Substitutions in a minibinder against Exosporium protein D

The target is Exosporium protein D from Bacillaceae, or possibly one domain of it.

Target sequence: MSTKDKSKNCNCEKMVVLREAFGEIFRPCDGNTYTLIEATATPMENVVAEIGNFGDCSVTFHFLQENGGTINKTVPANTGVRVVQIPGRILLVSVTCNCPCGTGSQCDAGAFVTFSQCVCCCPDDHDD

Starting minibinder sequence: SKKLEEQIKNMYAKALILASKKSGIISPKLSFDENLKKMLKVIQSEIDRLKDDKSIQGQKDYISAKMFKEELESGDYEIFRRILN

The two are predicted to dock like this:
Amino acid sequence: MSTKDKSKNCNCEKMVVLREAFGEIFRPCDGNTYTLIEATATPMENVVAEIGNFGDCSVTFHFLQENGGTINKTVPANTGVRVVQIPGRILLVSVTCNCPCGTGSQCDAGAFVTFSQCVCCCPDDHDD
Amino acid sequence: SKKLEEQIKNMYAKALILASKKSGIISPKLSFDENLKKMLKVIQSEIDRLKDDKSIQGQKDYISAKMFKEELESGDYEIFRRILN
Repeated sequence: MSTKDKSKNCNCEKMVVLREAFGEIFRPCDGNTYTLIEATATPMENVVAEIGNFGDCSVTFHFLQENGGTINKTVPANTGVRVVQIPGRILLVSVTCNCPCGTGSQCDAGAFVTFSQCVCCCPDDHDD
Repeated sequence: SKKLEEQIKNMYAKALILASKKSGIISPKLSFDENLKKMLKVIQSEIDRLKDDKSIQGQKDYISAKMFKEELESGDYEIFRRILN
């Protein structure tokens, strides 16, 4: 098998699409982790995330990388929005509603991400 | 697109309410009517500031601020009450 032949199936020609996604949760401060955003086709690259905590407990946002690593960002209670740049190729954004916060505490968190995706012009989908 | 705009507006609104609360412009110690009047003034000031902002983020914030103003004027106070208190 020629190494040059592998480049023809999906050699990304930098058809870069700029995309946006949003996820939010409103739950008790129960220590659980909730999915906010999943990559739909290929990993999210050049991620700029607006992460917000409007609730009563701290939250930790998890950015799952394609290589298996995770980048974690903890936002204290009642902080509002922080903007972070997340390196690498991201598959999933989730958030943990950190516990214990006491009875009646609300976890109110969300993430808005802007990112690029490489849309490859492969032989099976080259007109896109 | 309409759902994403609503979601972006909600996050913008929560952040603006929280910032106004932290600065002391609004407070759970004030009456709701006083808080609402002050919040609407904050929103209008943001709209006026953003009107001529041609950046992508400025245009998004302008849309969100107008949507939040309309939400409050229509009597939909769910987000406002949630973050104020």

All structures and outcomes described here are computed predictions, and none comes from a laboratory measurement.

1. The first mutant changes binder glutamine 57, in helix 3, to arginine. Predicted binding is essentially unchanged, and the starting design stays. Gln57 only grazes target Glu50, whereas arginine forms a salt bridge with it. Meanwhile, binder Lys60 switches its salt bridge from target Glu20 to Glu50, so one acid may gain partners at the other's expense. Extra packing by binder Leu4 and Leu18 does not tip the balance.

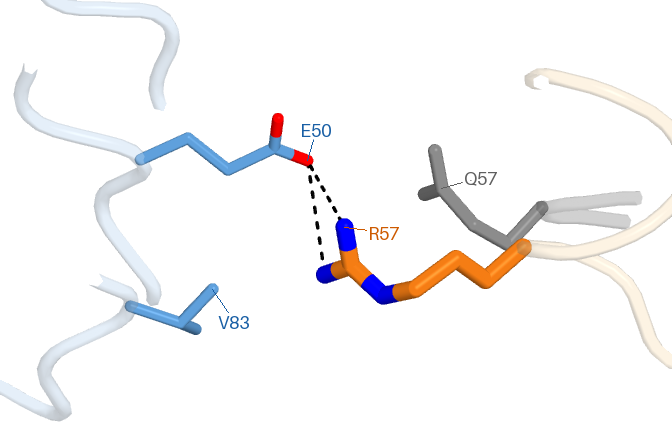
Glutamine 57 to arginine near target Glu50 and Val83, with the old side chain in gray, the new one in orange and target residues in blue. Each close-up shows one of several predicted models, with close polar atoms joined by dashes; only those that persist from model to model count as bonds in the text.

2. Binder isoleucine 8, in helix 1, becomes leucine. The score is about level, and the substitution is not kept. Both hydrophobic isomers pack against target Phe112, so moving the branch point preserves the contact. Binder Lys14 also gains some packing against target Asp108.

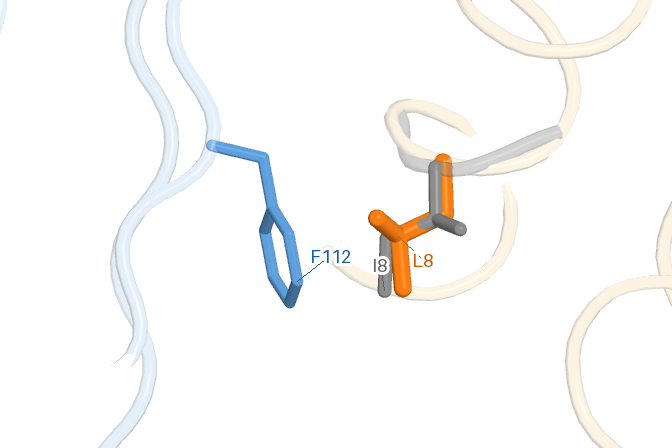
Isoleucine 8 to leucine beside target Phe112.

3. Further along helix 1, binder lysine 14 becomes asparagine. Predicted binding is greatly reduced. The lysine forms salt bridges with target Glu24 and Asp108 and lies against target Phe54. Asparagine, short and neutral, probably cannot fill either role, and the mutant has no reliably modelled placement on the target.

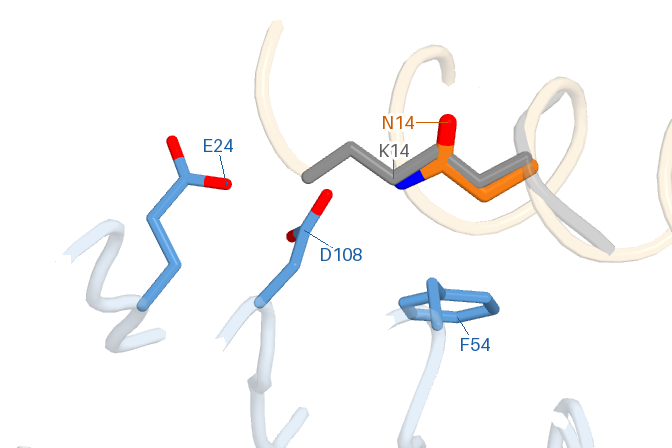
Lysine 14 to asparagine, overlaid on the earlier design's pose, with target Glu24, Phe54 and Asp108.

4. In helix 4, binder arginine 82 becomes histidine. This mutant is inferior by the score. Both side chains pack against target Phe26, but the salt bridge to target Asp108 gives way to a hydrogen bond. Histidine is mostly uncharged at neutral pH, which likely makes it a poorer partner for the carboxylate. Binder Met11 also loses contact with target Ile51.

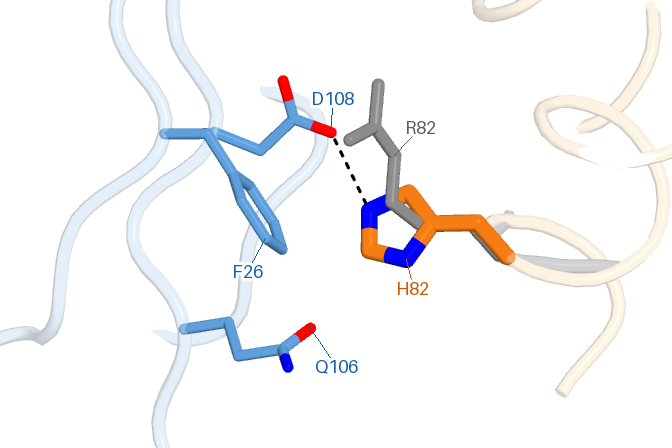
Arginine 82 to histidine near target Phe26, Gln106 and Asp108.

5. Binder lysine 60, in helix 3, becomes arginine. The modelled interface improves, and this mutant becomes the best design so far. Lysine pairs with target Glu20, while arginine bridges to both Glu20 and Glu50 and packs against target Phe112. Its longer reach and broad, flat guanidinium group seem to suit a site where acids flank an aromatic ring. The gain comes even though binder Met11 loses contact with target Ile51.

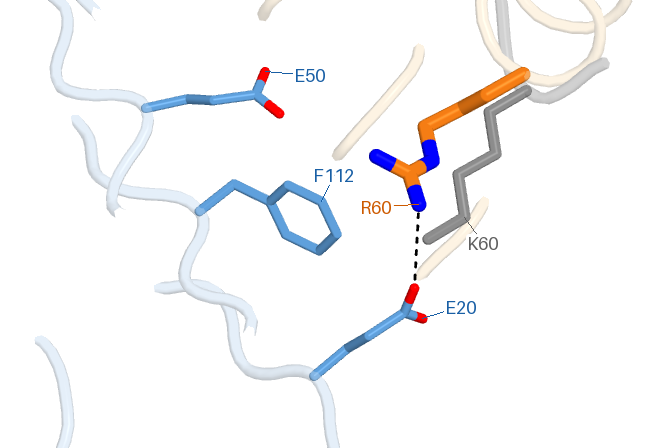
Lysine 60 to arginine among target Glu20, Glu50 and Phe112.

6. With Arg60 in place, binder glutamine 57 is again changed to arginine. Predicted binding stays about the same, and Gln57 is retained. A glancing contact with target Glu50 once more becomes a salt bridge. Since binder Arg60 already engages that acid, another positive partner may have little to add.

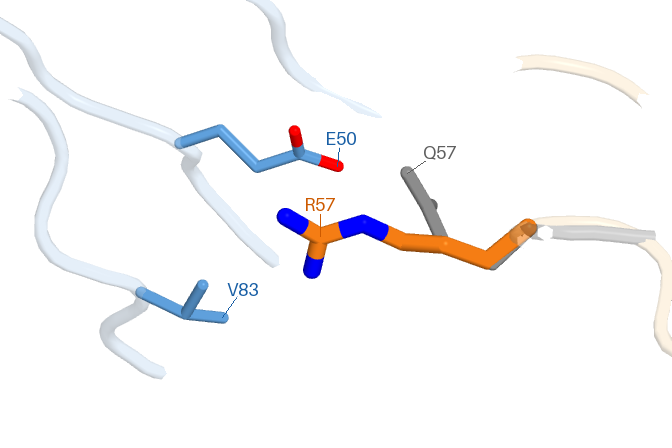
Glutamine 57 to arginine in the Arg60 design, near target Glu50 and Val83.

7. The next mutant takes binder lysine 14 to leucine. It is far inferior by the score. Leucine could in principle pack against target Phe54, but it offers no charge to target Glu24 and Asp108, and no convincing complex is predicted. Hydrophobic contact alone appears insufficient here.

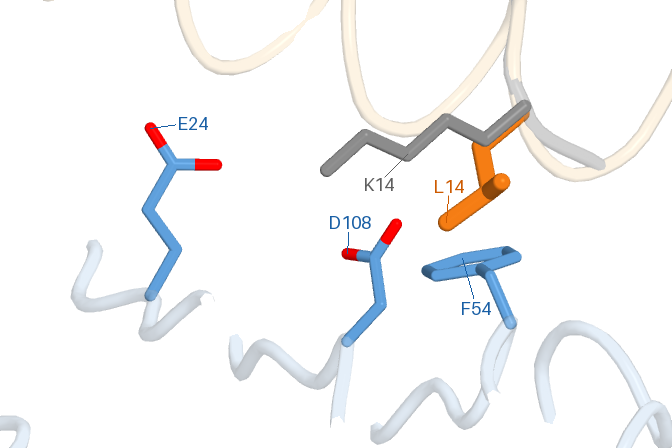
Lysine 14 to leucine, superimposed on the earlier design's pose, with target Glu24, Phe54 and Asp108.

8. Binder lysine 22, in helix 1, becomes tyrosine. The substitution is expected to reduce affinity sharply. Lysine hydrogen-bonds to the backbone of target Asn78 and Thr79, where a loop meets a strand. A rigid, bulky ring may be unable to present a donor as the flexible lysine does, though the mutant's placement is too uncertain to show the cause.

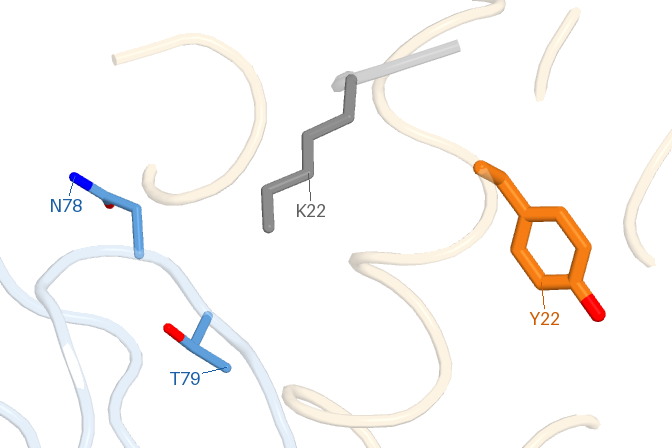
Lysine 22 to tyrosine, laid onto the earlier design's pose, with target Asn78 and Thr79.

9. One helical turn back, binder leucine 18 becomes glutamine. The modelled interface deteriorates severely. Glutamine keeps leucine's packing against target Phe54 and Asn78, and even adds hydrogen bonds to Asn78 and the backbone of target Gly80. Binder Met11 also regains target Ile51. The contacts alone do not explain the result, but the cost of stripping water from a polar amide may outweigh its new bonds.

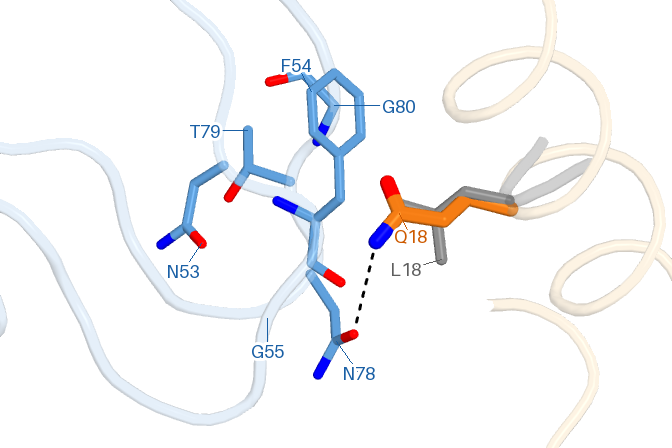
Leucine 18 to glutamine near target Asn53, Phe54, Asn78, Thr79 and Gly80.

10. Binder arginine 60 becomes phenylalanine. Predicted binding is much reduced. The ring still packs against target Phe112, but the salt bridges to target Glu20 and Glu50 are gone. Packing evidently cannot stand in for charge, and a nonpolar ring may also shield these acids from water without offering them a partner.

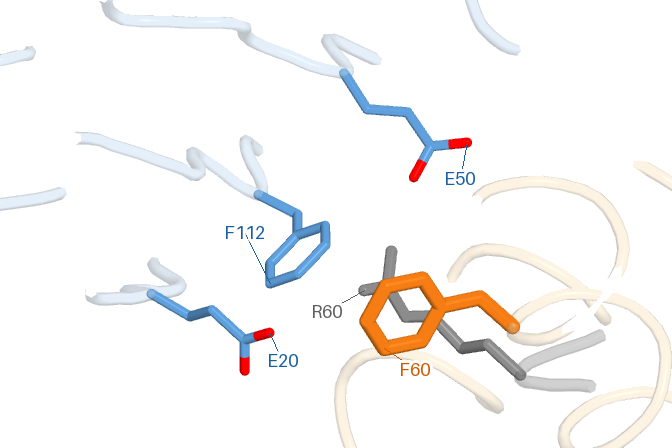
Arginine 60 to phenylalanine among target Glu20, Glu50 and Phe112.

11. Binder lysine 14 now becomes glutamate. A large reduction in affinity is expected. The substitution puts a negative charge where lysine pairs with target Glu24 and Asp108, so repulsion is likely, and the binder cannot be placed with confidence. Since neutral asparagine and leucine also fare badly, losing the positive charge is probably damaging enough by itself.

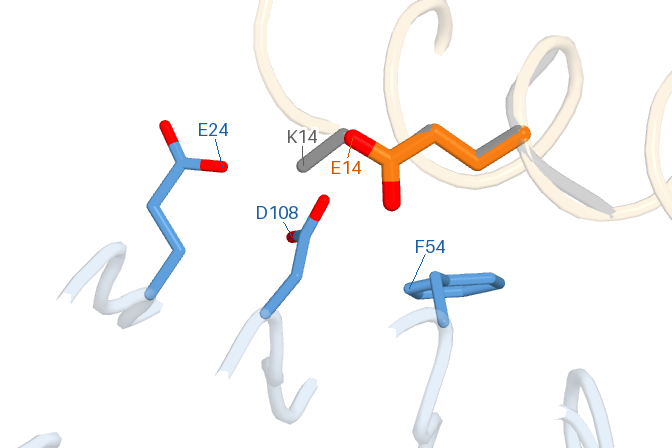
Lysine 14 to glutamate, overlaid on the earlier design's pose, with target Glu24, Phe54 and Asp108.

12. Binder arginine 60 becomes glutamine. By the score, the mutant is inferior to the best design so far. Shorter and uncharged, glutamine makes no lasting contact with the target, giving up the salt bridges to Glu20 and Glu50 and the packing on Phe112. Polarity without charge and reach seems inadequate.

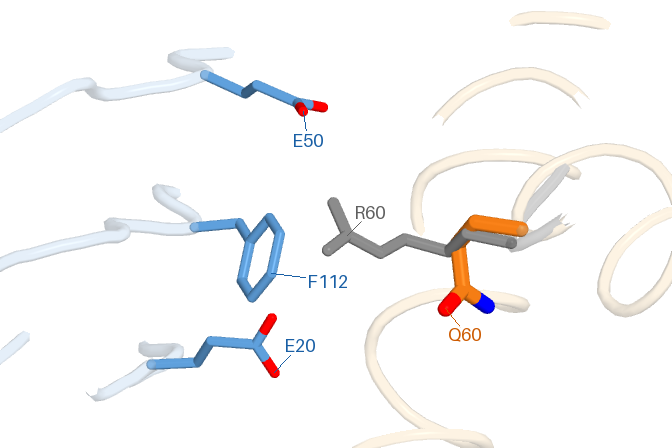
Arginine 60 to glutamine near target Glu20, Glu50 and Phe112.

13. Binder leucine 18 becomes serine. Predicted binding is strongly reduced. Where leucine rests against target Phe54 and Asn78, serine merely brushes Phe54 and Gly80, and the return of binder Met11 to target Ile51 does not compensate. Taken with the glutamine mutant, this suggests that position 18 needs a nonpolar side chain large enough to fill the space.

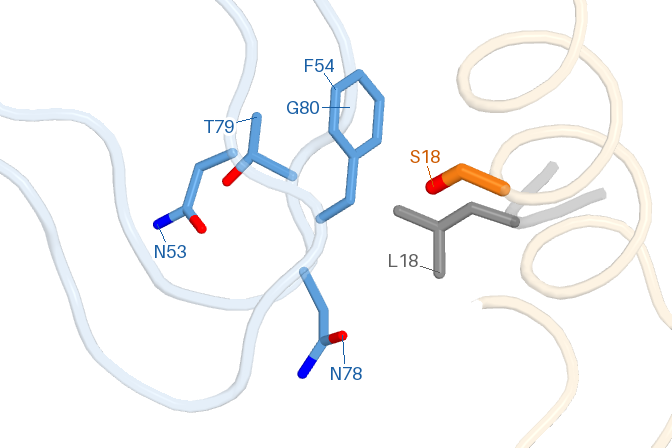
Leucine 18 to serine near target Asn53, Phe54, Asn78, Thr79 and Gly80.

14. Binder arginine 60 is changed to serine. The modelled interface deteriorates. Like glutamine, serine fails to hold arginine's contacts with target Glu20, Glu50 and Phe112, and binder Lys22 also loses its hydrogen bond to the backbone of target Thr79. Both polar replacements cost less than phenylalanine, perhaps because they leave the acids open to water.

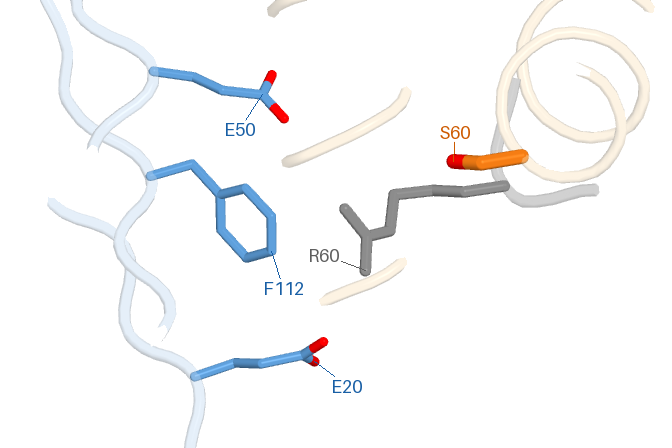
Arginine 60 to serine near target Glu20, Glu50 and Phe112.

15. In helix 1, binder alanine 15 becomes phenylalanine. The result is far inferior by the score. Alanine lightly touches target Phe54 and Val81, while the new ring packs against target Gly80 and Val81. The added packing does not account for the decline. One possibility is that the helix lies too close to this strand to accommodate a large side chain comfortably.

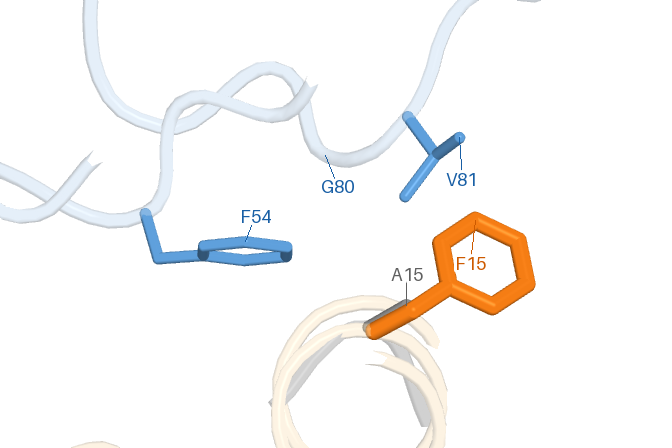
Alanine 15 to phenylalanine beside target Phe54, Gly80 and Val81.

16. Binder arginine 82 becomes glycine. This is expected to reduce affinity greatly. Removing the side chain eliminates both the packing on target Phe26 and the salt bridge to target Asp108, and binder Lys14 loses its bridge to target Glu24 as well. Glycine may also loosen helix 4. The milder loss with histidine fits its keeping some contact with both Phe26 and Asp108.

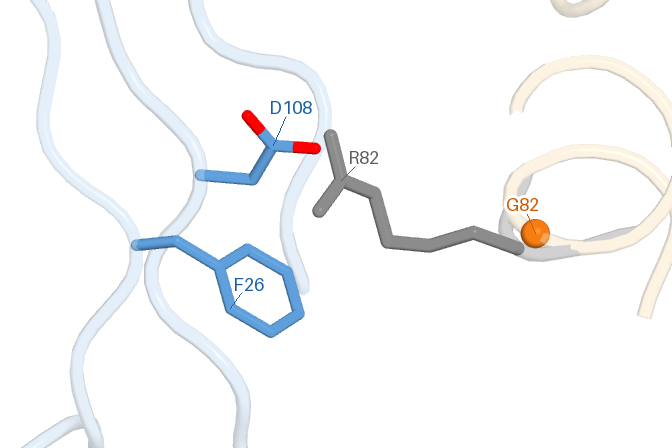
Arginine 82 to glycine near target Phe26 and Asp108.

17. Binder glutamine 57 becomes lysine. Predicted binding is more or less unchanged, so Gln57 stays. Like glutamine, lysine only skims target Glu50. Together with the arginine mutants, this suggests a peripheral position where positive charge makes little difference.

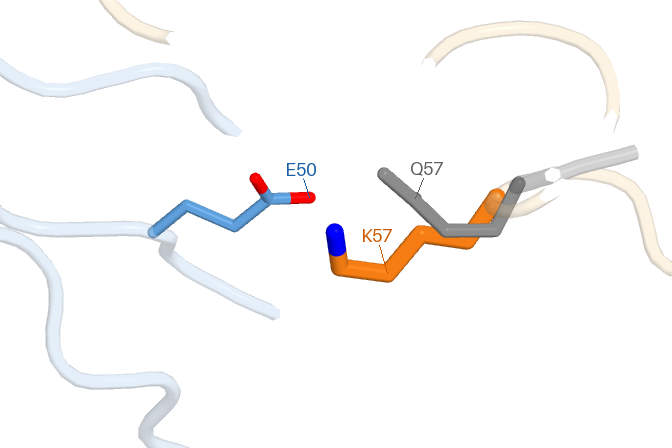
Glutamine 57 to lysine beside target Glu50.

18. Binder isoleucine 8 is again changed to leucine, this time with Arg60 present. The mutant is superior by the score and becomes the best design so far. Either isomer packs against target Phe112, so the contacts do not explain why a previously neutral substitution now helps. Binder Arg60 touches the same ring, and leucine's shape may fit better alongside it.

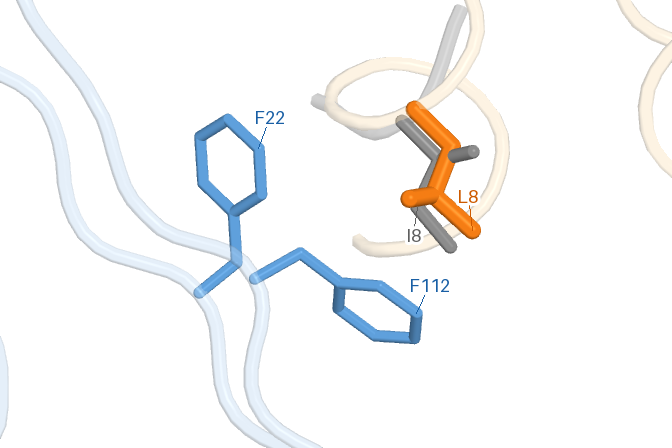
Isoleucine 8 to leucine in the Arg60 design, near target Phe22 and Phe112.

The best design overall carries lysine 60 to arginine and isoleucine 8 to leucine. It is far superior to the starting design by the score, and its interface is predicted with confidence.

Final minibinder sequence: SKKLEEQLKNMYAKALILASKKSGIISPKLSFDENLKKMLKVIQSEIDRLKDDKSIQGQRDYISAKMFKEELESGDYEIFRRILN

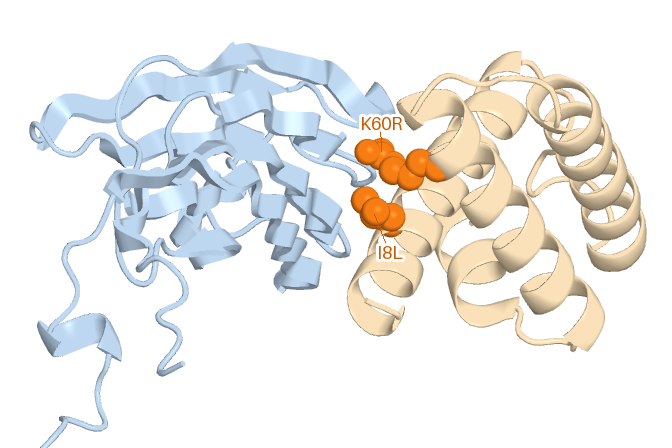
The whole final complex, with the target in pale blue, the binder in pale orange and the side chains that differ from the start as orange spheres.

The predictions favor a binder that lays nonpolar side chains on this target's exposed phenylalanines and meets the neighboring acids with long, positive ones. In helix 1, binder Leu8 covers target Phe112, and Leu18 rests on Phe54 and Asn78. Binder Leu4, Gln7 and Met11, none of them varied, extend the packing across target Glu20, Phe22, Phe54, Val81 and Phe112.

Among the charged positions, the models favor binder Lys14 for target Glu24 and Asp108, Arg82 for Asp108 and Phe26, and Lys22 for the backbone of Asn78 and Thr79. Arginine is preferred at binder position 60, where in the final model it pairs with target Glu50 and packs on Phe112, although the Glu20 bridge is no longer seen.

They disfavor removing the positive charge at binder positions 14, 60 or 82, placing a polar residue at 18, and putting a bulky ring at 15 or 22. Added charge at position 57 brings no clear predicted benefit.